Q: A lone tryptophan stands out among the acidic and small nonpolar residues of this site. It belongs to the target, a lipoyl-binding domain-containing protein from Archaea, and the binder is an 83-residue minibinder.

Target sequence, possibly one domain of the protein: MQIEEFEFPEDRYYLKNHAWLKQSNDSIQVGITSLGESLSKGIVHIDLPDPGDVIEAGDILIAYETIKAVSQITLPFNSIVAEVNEILWETPNKINENSYETWIVSVKGEPSHYMKVDEACTYYKELIKKERNRYTQ

Starting binder: SPEDLLSVEEKAANLKARLKRAFADNPGVEISVVPEGGKIVIRLRTKLVDLEVAVDSSVPYDEIVRAAWKLARQFSAKLRRAQ

Here is the predicted structure of the unmutated complex.
Amino acid sequence: MQIEEFEFPEDRYYLKNHAWLKQSNDSIQVGITSLGESLSKGIVHIDLPDPGDVIEAGDILIAYETIKAVSQITLPFNSIVAEVNEILWETPNKINENSYETWIVSVKGEPSHYMKVDEACTYYKELIKKERNRYTQ
Amino acid sequence: SPEDLLSVEEKAANLKARLKRAFADNPGVEISVVPEGGKIVIRLRTKLVDLEVAVDSSVPYDEIVRAAWKLARQFSAKLRRAQ
């Protein structure tokens, strides 16, 4: 599903913080949407947790940094880190190249408070409208 | 990395600037990054939470950065629970 130039694939779920969640066997892969990475061009550093870390809902799971800003991803549910995408320590800009193909961490947990693609598109359509007004002023 | 050629003072200043960007929405967080005795001491402080870590200044700069971001995650989690 697509709004303007930003694609929202129908095979995963979405959070309000530009994260996508995709079920993969026994775990949930977490990444950044194309809209999210467009707002954070040129990722130069990503902070990854360790496998086995217990992450309470609302705690920082991932932080990513550009020369201008630092952004973070939190989950609205409790989780345990299963795997981290180790290549991102050296090449974090792969997220900018293809964000939907580049999972960042995988977690185990009971996902909740996520949006299906239709709700996500409604939410992010309003967010894009708001962000455009901010940038055009 | 090119940053490994920076002086300890330049590494500390660079890291402090990066942490300021990380806490841009939290202006009450006091950030200190100070070279001290062959280490870089990183401290994050509010009235509710006060955490620090010291890292050997001779290690690769990326290792110092990773320690700083781990401290920032721990600090943010404790601050959330204290509020």

How do they meet?

A: Every structure and binding change here is a computed prediction, not an experimental observation. That tryptophan, the target's Trp89, lies against Arg66 in the binder's second helix. Along the same helix, Val65 touches target His45, Trp69 covers target His45, Asp47 and Val70, and Arg73, Arg80 and Arg81 reach the target's acidic Asp47, Asp59 and Glu56. In the first helix, Arg18 and Arg21 form salt bridges with target Glu65, and Ala22 rests on target Val70.

All mutations are in the binder. Each design is made from, and compared with, the best so far, called the reference.

Q: What comes of arginine 21 to glutamate with arginine 81 to lysine?

A: The pair is predicted to be very harmful, and no reliable binding arrangement emerges. Arg21 pairs with target Glu65 in the reference, so a glutamate plausibly turns attraction into repulsion, though Lys81 may contribute.

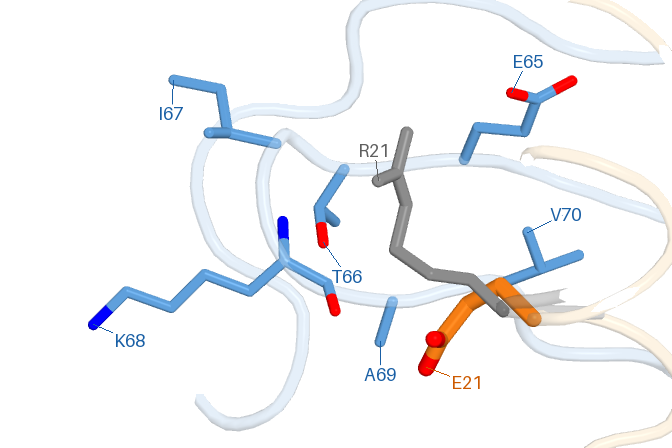
Arginine 21 to glutamate, with the old side chain gray, the new one orange, and target residues including Glu65 and Lys68 blue. Here and below, any dashes link polar atoms that lie close in one sampled model; the text goes by what most predictions agree on, which may be fewer bonds.

Q: How about arginine 18 to leucine and arginine 66 to tyrosine?

A: This is predicted to be harmful. Leu18 still touches target Glu65 but has no charge for a salt bridge. Tyr66 gives up target Trp89 and hydrogen-bonds to target Asp50. Binder Trp69 and Arg73 gain contacts too, apparently without making up for the losses.

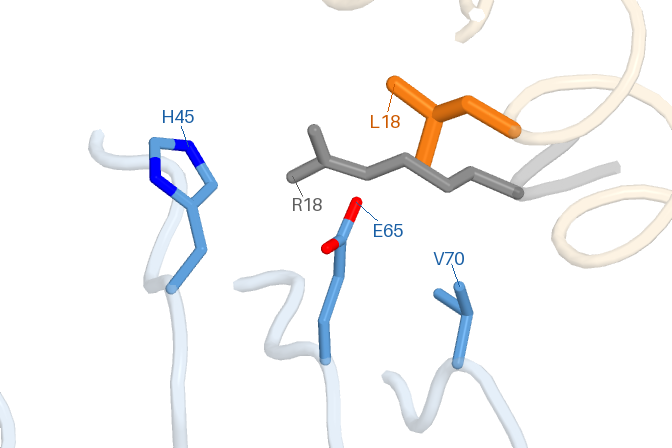
Arginine 18 to leucine, beside target His45, Glu65 and Val70.

Q: And tryptophan 69 to phenylalanine with alanine 72 to arginine?

A: Together they are predicted to be very helpful, and this design becomes the reference. Ala72 has no steady partner, whereas the long Arg72 reaches target Gln72 with a hydrogen bond. The smaller ring of Phe69 stays against target Asp47 while letting go of His45 and Val70. The new bond is a plausible source of the gain, but either mutation could be responsible.

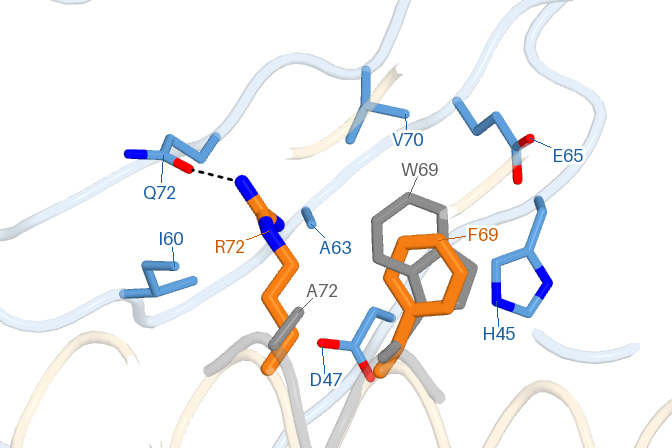
Tryptophan 69 to phenylalanine and alanine 72 to arginine, with target Asp47, Val70 and Gln72.

Q: What about arginine 66 to leucine, arginine 72 to methionine and arginine 81 to lysine?

A: The combination is predicted to be severely harmful. The binder cannot be placed with confidence, so its new contacts are unknown. The replaced arginines meet target Trp89, Gln72, Glu56 and Asp59, suggesting that several parts of the interface suffer at once.

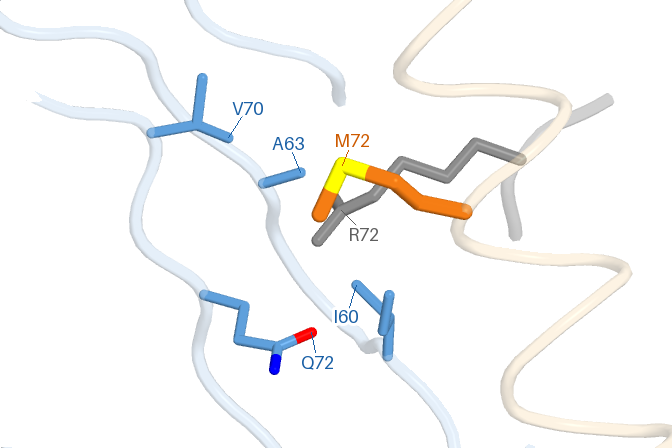
Arginine 72 to methionine, near target Ile60 and Gln72.

Q: How do arginine 18 to valine and phenylalanine 69 to tyrosine fare?

A: They are predicted to be very harmful. Val18 touches target Glu65 without the salt bridge, while the hydroxyl of Tyr69 hydrogen-bonds to that glutamate. Binder Val65 also loses target His45. A neutral hydrogen bond may be a poor substitute for the charge pair.

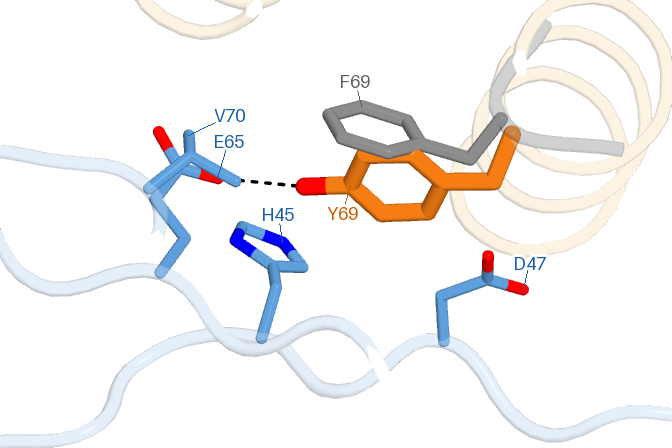
Phenylalanine 69 to tyrosine, among target His45, Asp47, Glu65 and Val70.

Q: Suppose the mutations are arginine 66 to methionine and arginine 80 to tyrosine?

A: That design is predicted to be strongly harmful, leaving no trustworthy complex. In the reference, Arg80 bonds to the backbone of target Ala57, lies along Gly58 and pairs with Asp59. An uncharged ring probably suits that loop poorly, though Arg66 is removed as well.

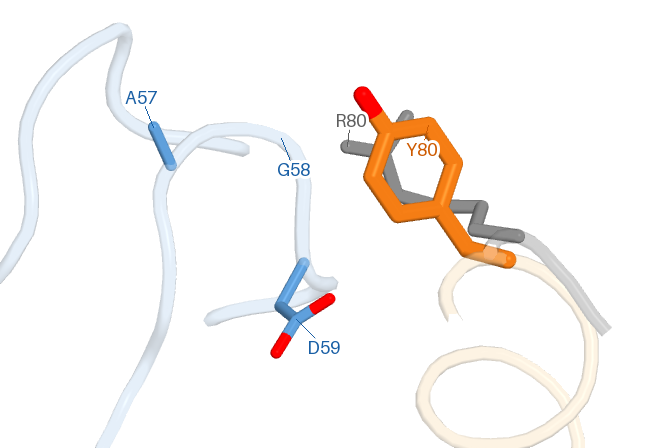
Arginine 80 to tyrosine, at target Ala57, Gly58 and Asp59.

Q: What happens with arginine 18 to glutamine and valine 65 to leucine?

A: These are predicted to be very harmful. Gln18 loses the salt bridge to target Glu65 and only grazes His45. Leu65 still meets target His45, but binder Ala22 and Ser76 come away from target Val70 and Ile60. Lost charge or added bulk could be the cause.

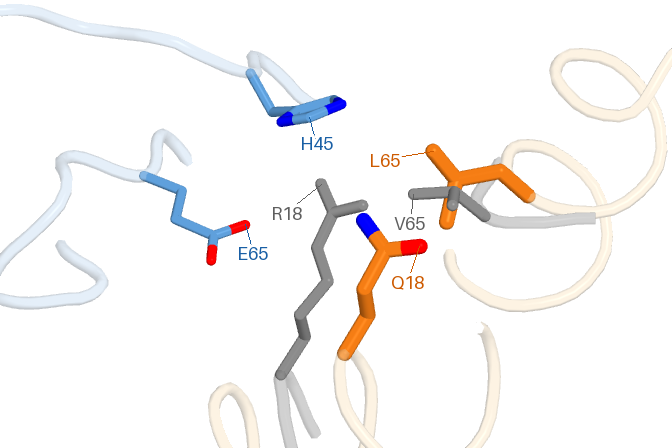
Arginine 18 to glutamine and valine 65 to leucine, with target His45 and Glu65.

Q: And alanine 22 to tyrosine, arginine 72 to glutamine and arginine 81 to glutamine?

A: The set is predicted to be highly harmful. Tyr22 spreads over target Asp47, Ala63 and Val70 and hydrogen-bonds to the aspartate, but the binder shifts and its Arg73 loses the salt bridge there. Both glutamines merely brush the target. New salt bridges form elsewhere, so fresh contacts alone are no sign of improvement.

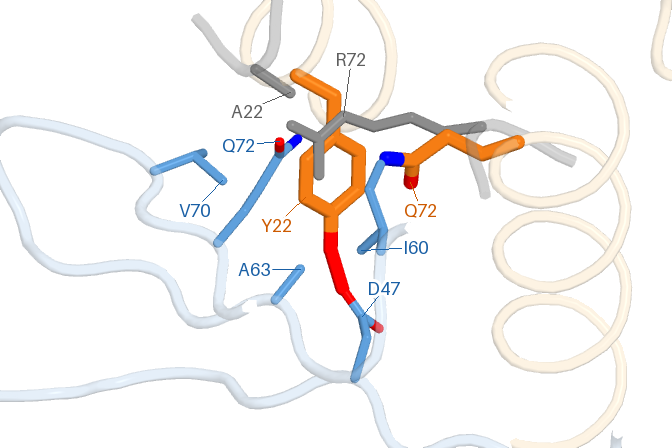
Alanine 22 to tyrosine and arginine 72 to glutamine, with target Asp47, Val70 and Gln72.

Q: What of aspartate 62 to glutamate with alanine 68 to glycine?

A: This pair is predicted to be helpful, and both mutations join the reference. Asp62 has no lasting contact, but Glu62 hydrogen-bonds to target His45, probably because its extra methylene brings the same charge within reach. Position 68 has no steady contact before or after, although an indirect effect of glycine remains possible.

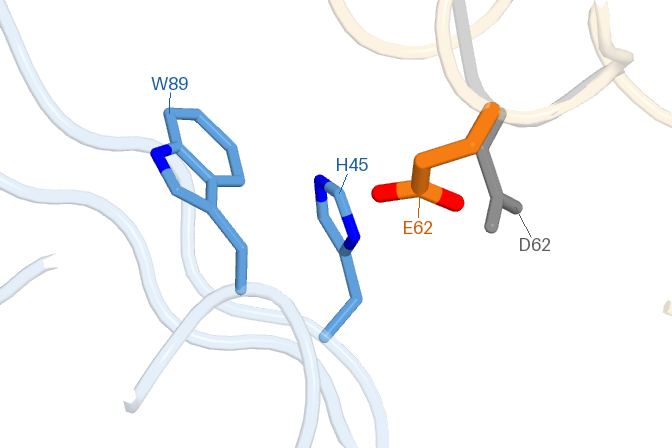
Aspartate 62 to glutamate, with target His45 and Trp89.

Q: How does phenylalanine 69 to tyrosine do alongside arginine 73 to threonine?

A: The design is predicted to be very harmful, and its placement on the target is uncertain. The reference's Arg73 pairs with target Asp47, touches Ile60 and bonds to the backbone of Leu48. Threonine, short and neutral, seems unfit for that job, but Tyr69 may share the blame.

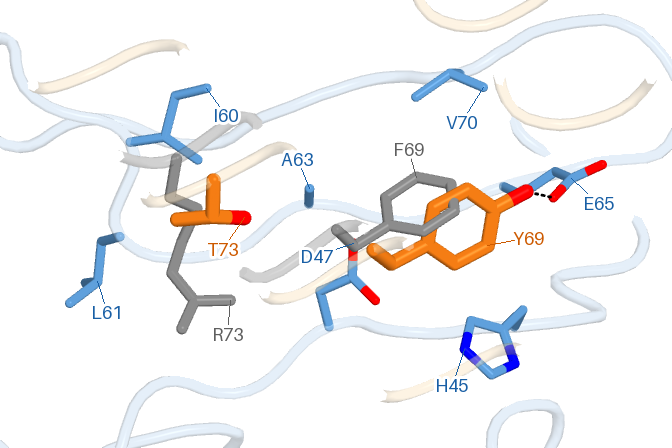
Arginine 73 to threonine and phenylalanine 69 to tyrosine, near target Asp47, Ile60 and Val70.

Q: What about arginine 66 to alanine and arginine 72 to glutamate?

A: They are predicted to be severely harmful, with no dependable bound structure. Alanine probably cannot reach target Trp89, and glutamate cannot donate a hydrogen bond to target Gln72 as arginine can. The binder also becomes more negative opposite an acidic surface.

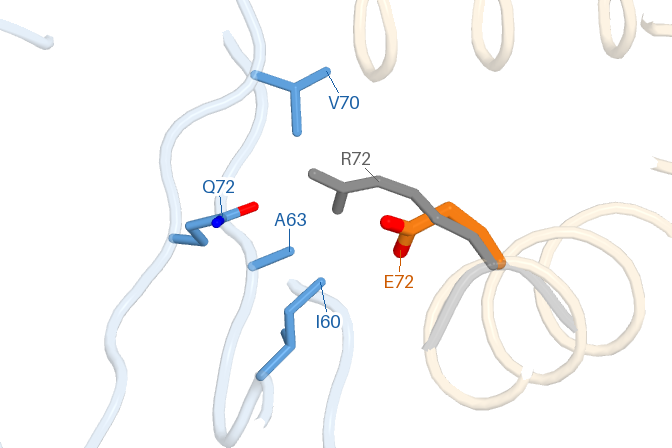
Arginine 72 to glutamate, laid onto the earlier design's pose, near target Ile60 and Gln72.

Q: And proline 2 to leucine, serine 7 to proline and glutamate 63 to leucine?

A: These are predicted to be harmless, leaving things about level, so the reference stays. Positions 2 and 7 lie in a loop and 63 in the second helix. None steadily touches the target before or after, which fits the outcome.

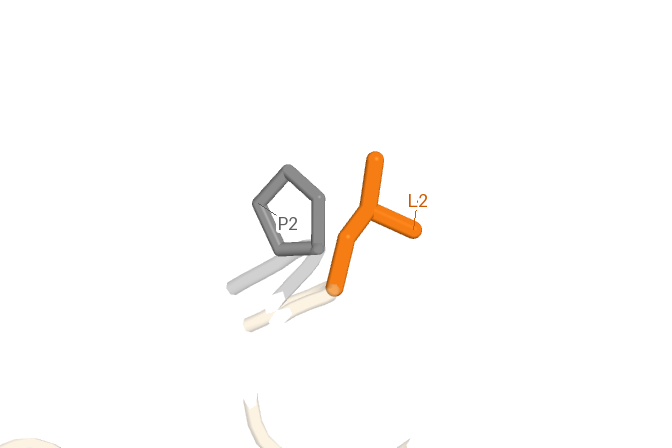
Proline 2 to leucine, with no target residue close enough to draw.

Q: What follows from arginine 21 to tryptophan, glutamate 62 to phenylalanine and serine 76 to tryptophan?

A: The trio is predicted to be very harmful. Trp21 trades the salt bridge with target Glu65 for contact with Ile67 and Lys68, and Phe62 loses the bond to target His45. Trp76 lies on target Ile60, as serine does. Aromatic bulk apparently fails to replace the polar pairings.

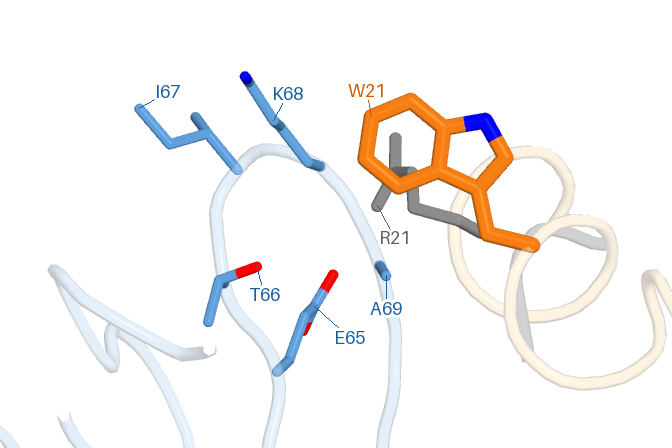
Arginine 21 to tryptophan, beside target Glu65, Ile67 and Lys68.

Q: How about alanine 22 to glycine with phenylalanine 69 to methionine?

A: That is predicted to be strongly harmful. In the current reference, both original residues touch target Val70. Gly22 hardly reaches it, and Met69 keeps only target Asp47. Binder Arg18 loses its salt bridge, and Glu62 and Val65 leave target His45, suggesting that this nonpolar packing helps position its neighbours.

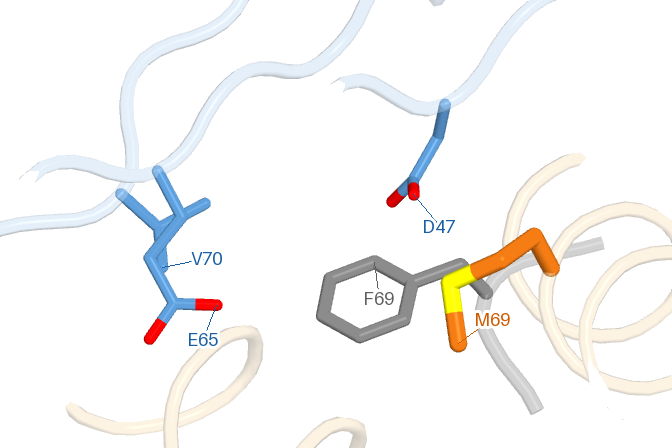
Phenylalanine 69 to methionine, with target Asp47, Glu65 and Val70.

Q: And glutamate 62 to tyrosine with arginine 73 to histidine?

A: The pair is predicted to be very harmful, yielding no convincing complex. It replaces the binder's polar partners for target His45 and Asp47. Histidine is shorter than arginine and mostly neutral, so it is unlikely to sustain the salt bridge.

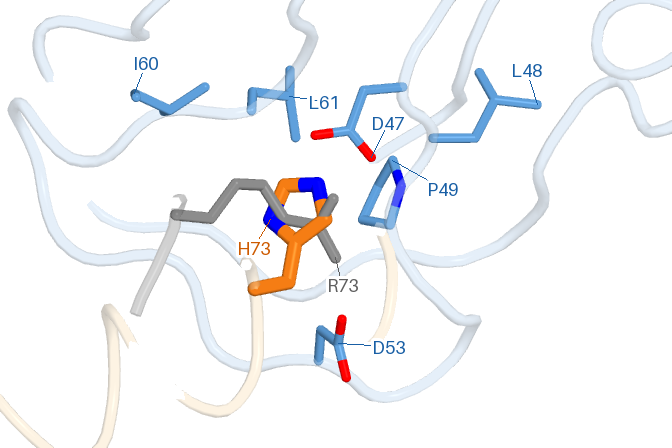
Arginine 73 to histidine, near target Asp47, Leu48 and Ile60.

Q: What do valine 59 to alanine and arginine 72 to alanine do?

A: They are predicted to be harmful. Ala72 loses the hydrogen bond to target Gln72, and binder Ser76 leaves target Ile60. Loop position 59 has no steady contact either way, making the missing arginine the likelier cause.

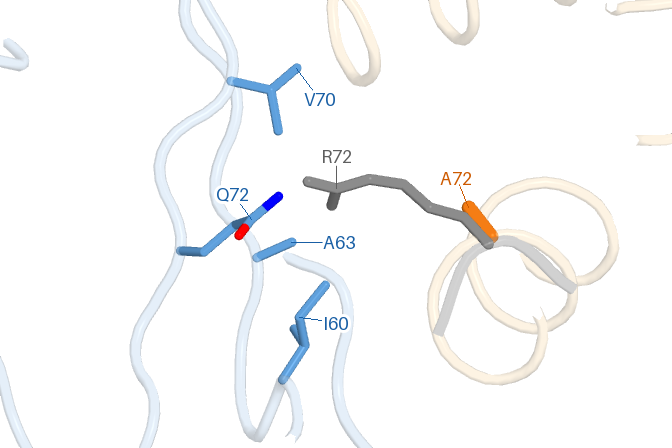
Arginine 72 to alanine, near target Ile60 and Gln72.

Q: What if arginine 72 to alanine comes with glutamate 62 to aspartate instead?

A: Then the design is predicted to be very harmful. The same contacts disappear, and the shorter Asp62 also drops the bond to target His45. The larger setback supports the inference that reach matters at position 62.

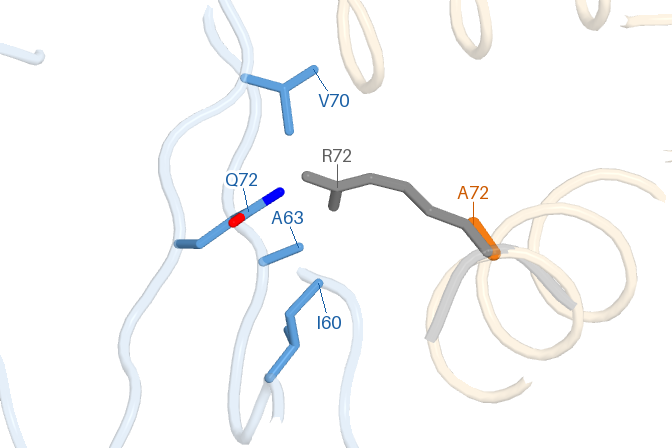
Arginine 72 to alanine, with target Ile60, Ala63, Val70 and Gln72.

Q: How do arginine 21 to valine and arginine 81 to lysine turn out?

A: This combination is predicted to be harmful. Val21 touches target Ala69 in place of pairing with Glu65. Lys81 keeps the salt bridge to target Glu56 but loses Asp59, perhaps because its compact charged tip spans less than arginine's broad one.

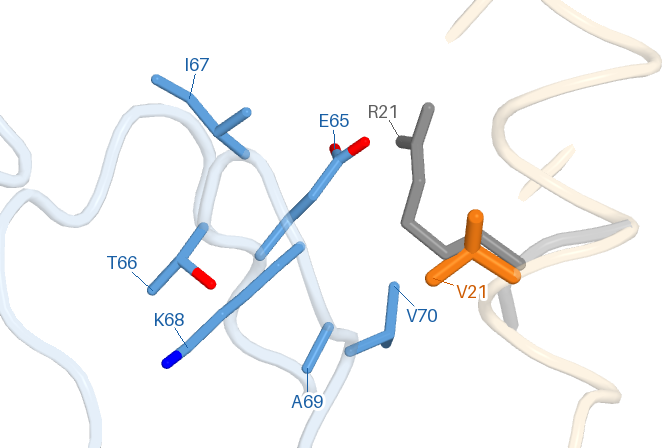
Arginine 21 to valine, beside target Glu65 and Ala69.

Q: And serine 7 to proline, asparagine 14 to aspartate and glutamate 63 to leucine?

A: These are predicted to be helpful, and the design becomes the reference. None of these positions steadily touches the target, and binder Arg21 even loses its salt bridge to target Glu65, so the contacts do not explain the gain. Pro7 and Leu63 also appear in the harmless design, which points toward Asp14 in the first helix, but that design's Leu2 clouds the comparison.

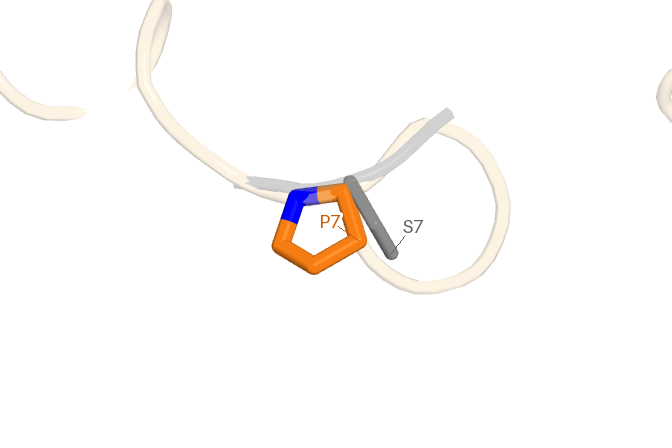
Serine 7 to proline, with no target residue near enough to show.

Q: Which design is best overall?

A: This newest reference, predicted to be a large improvement on the start, with a confidently modelled interface. It carries Pro7, Asp14, Glu62, Leu63, Gly68, Phe69 and Arg72.

Its sequence: SPEDLLPVEEKAADLKARLKRAFADNPGVEISVVPEGGKIVIRLRTKLVDLEVAVDSSVPYELIVRAGFKLRRQFSAKLRRAQ

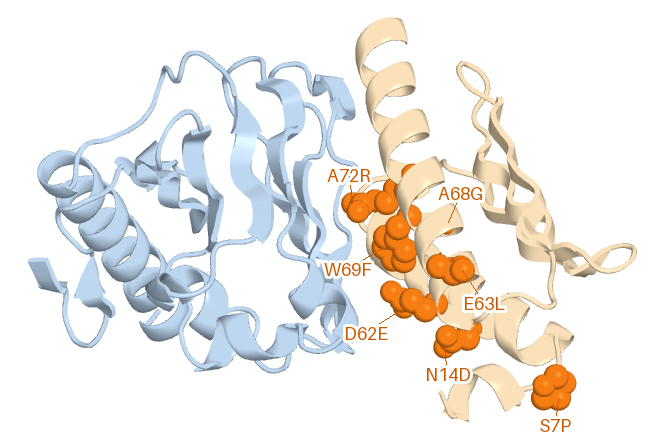
The whole final complex, with the target pale blue, the binder pale orange and side chains that differ from the start as orange spheres.

Q: So what does this target want from a binder?

A: The predictions favor long, positive side chains facing its acids: binder Arg18 at target Glu65, Arg73 at target Asp47, and Arg80 and Arg81 at the target loop bearing Glu56 and Asp59. Binder Lys70 adds a salt bridge to target Asp50. They also favor polar side chains with enough reach, Arg72 for target Gln72 and Glu62 for target His45.

For packing, they favor the binder's Phe69 and small Ala22 over target Val70, with Val65 at target His45, Ser76 at target Ile60 and Arg66 along target Trp89. Every design replacing binder Arg21 fares worse, although the best one does without its salt bridge.

Because the mutations come in groups, each residue's share is an inference. Still, the predictions weigh against removing or reversing the interface's positive charges, shortening positions 62 and 72, putting tyrosine or methionine at 69, and trading polar partners for bulky rings.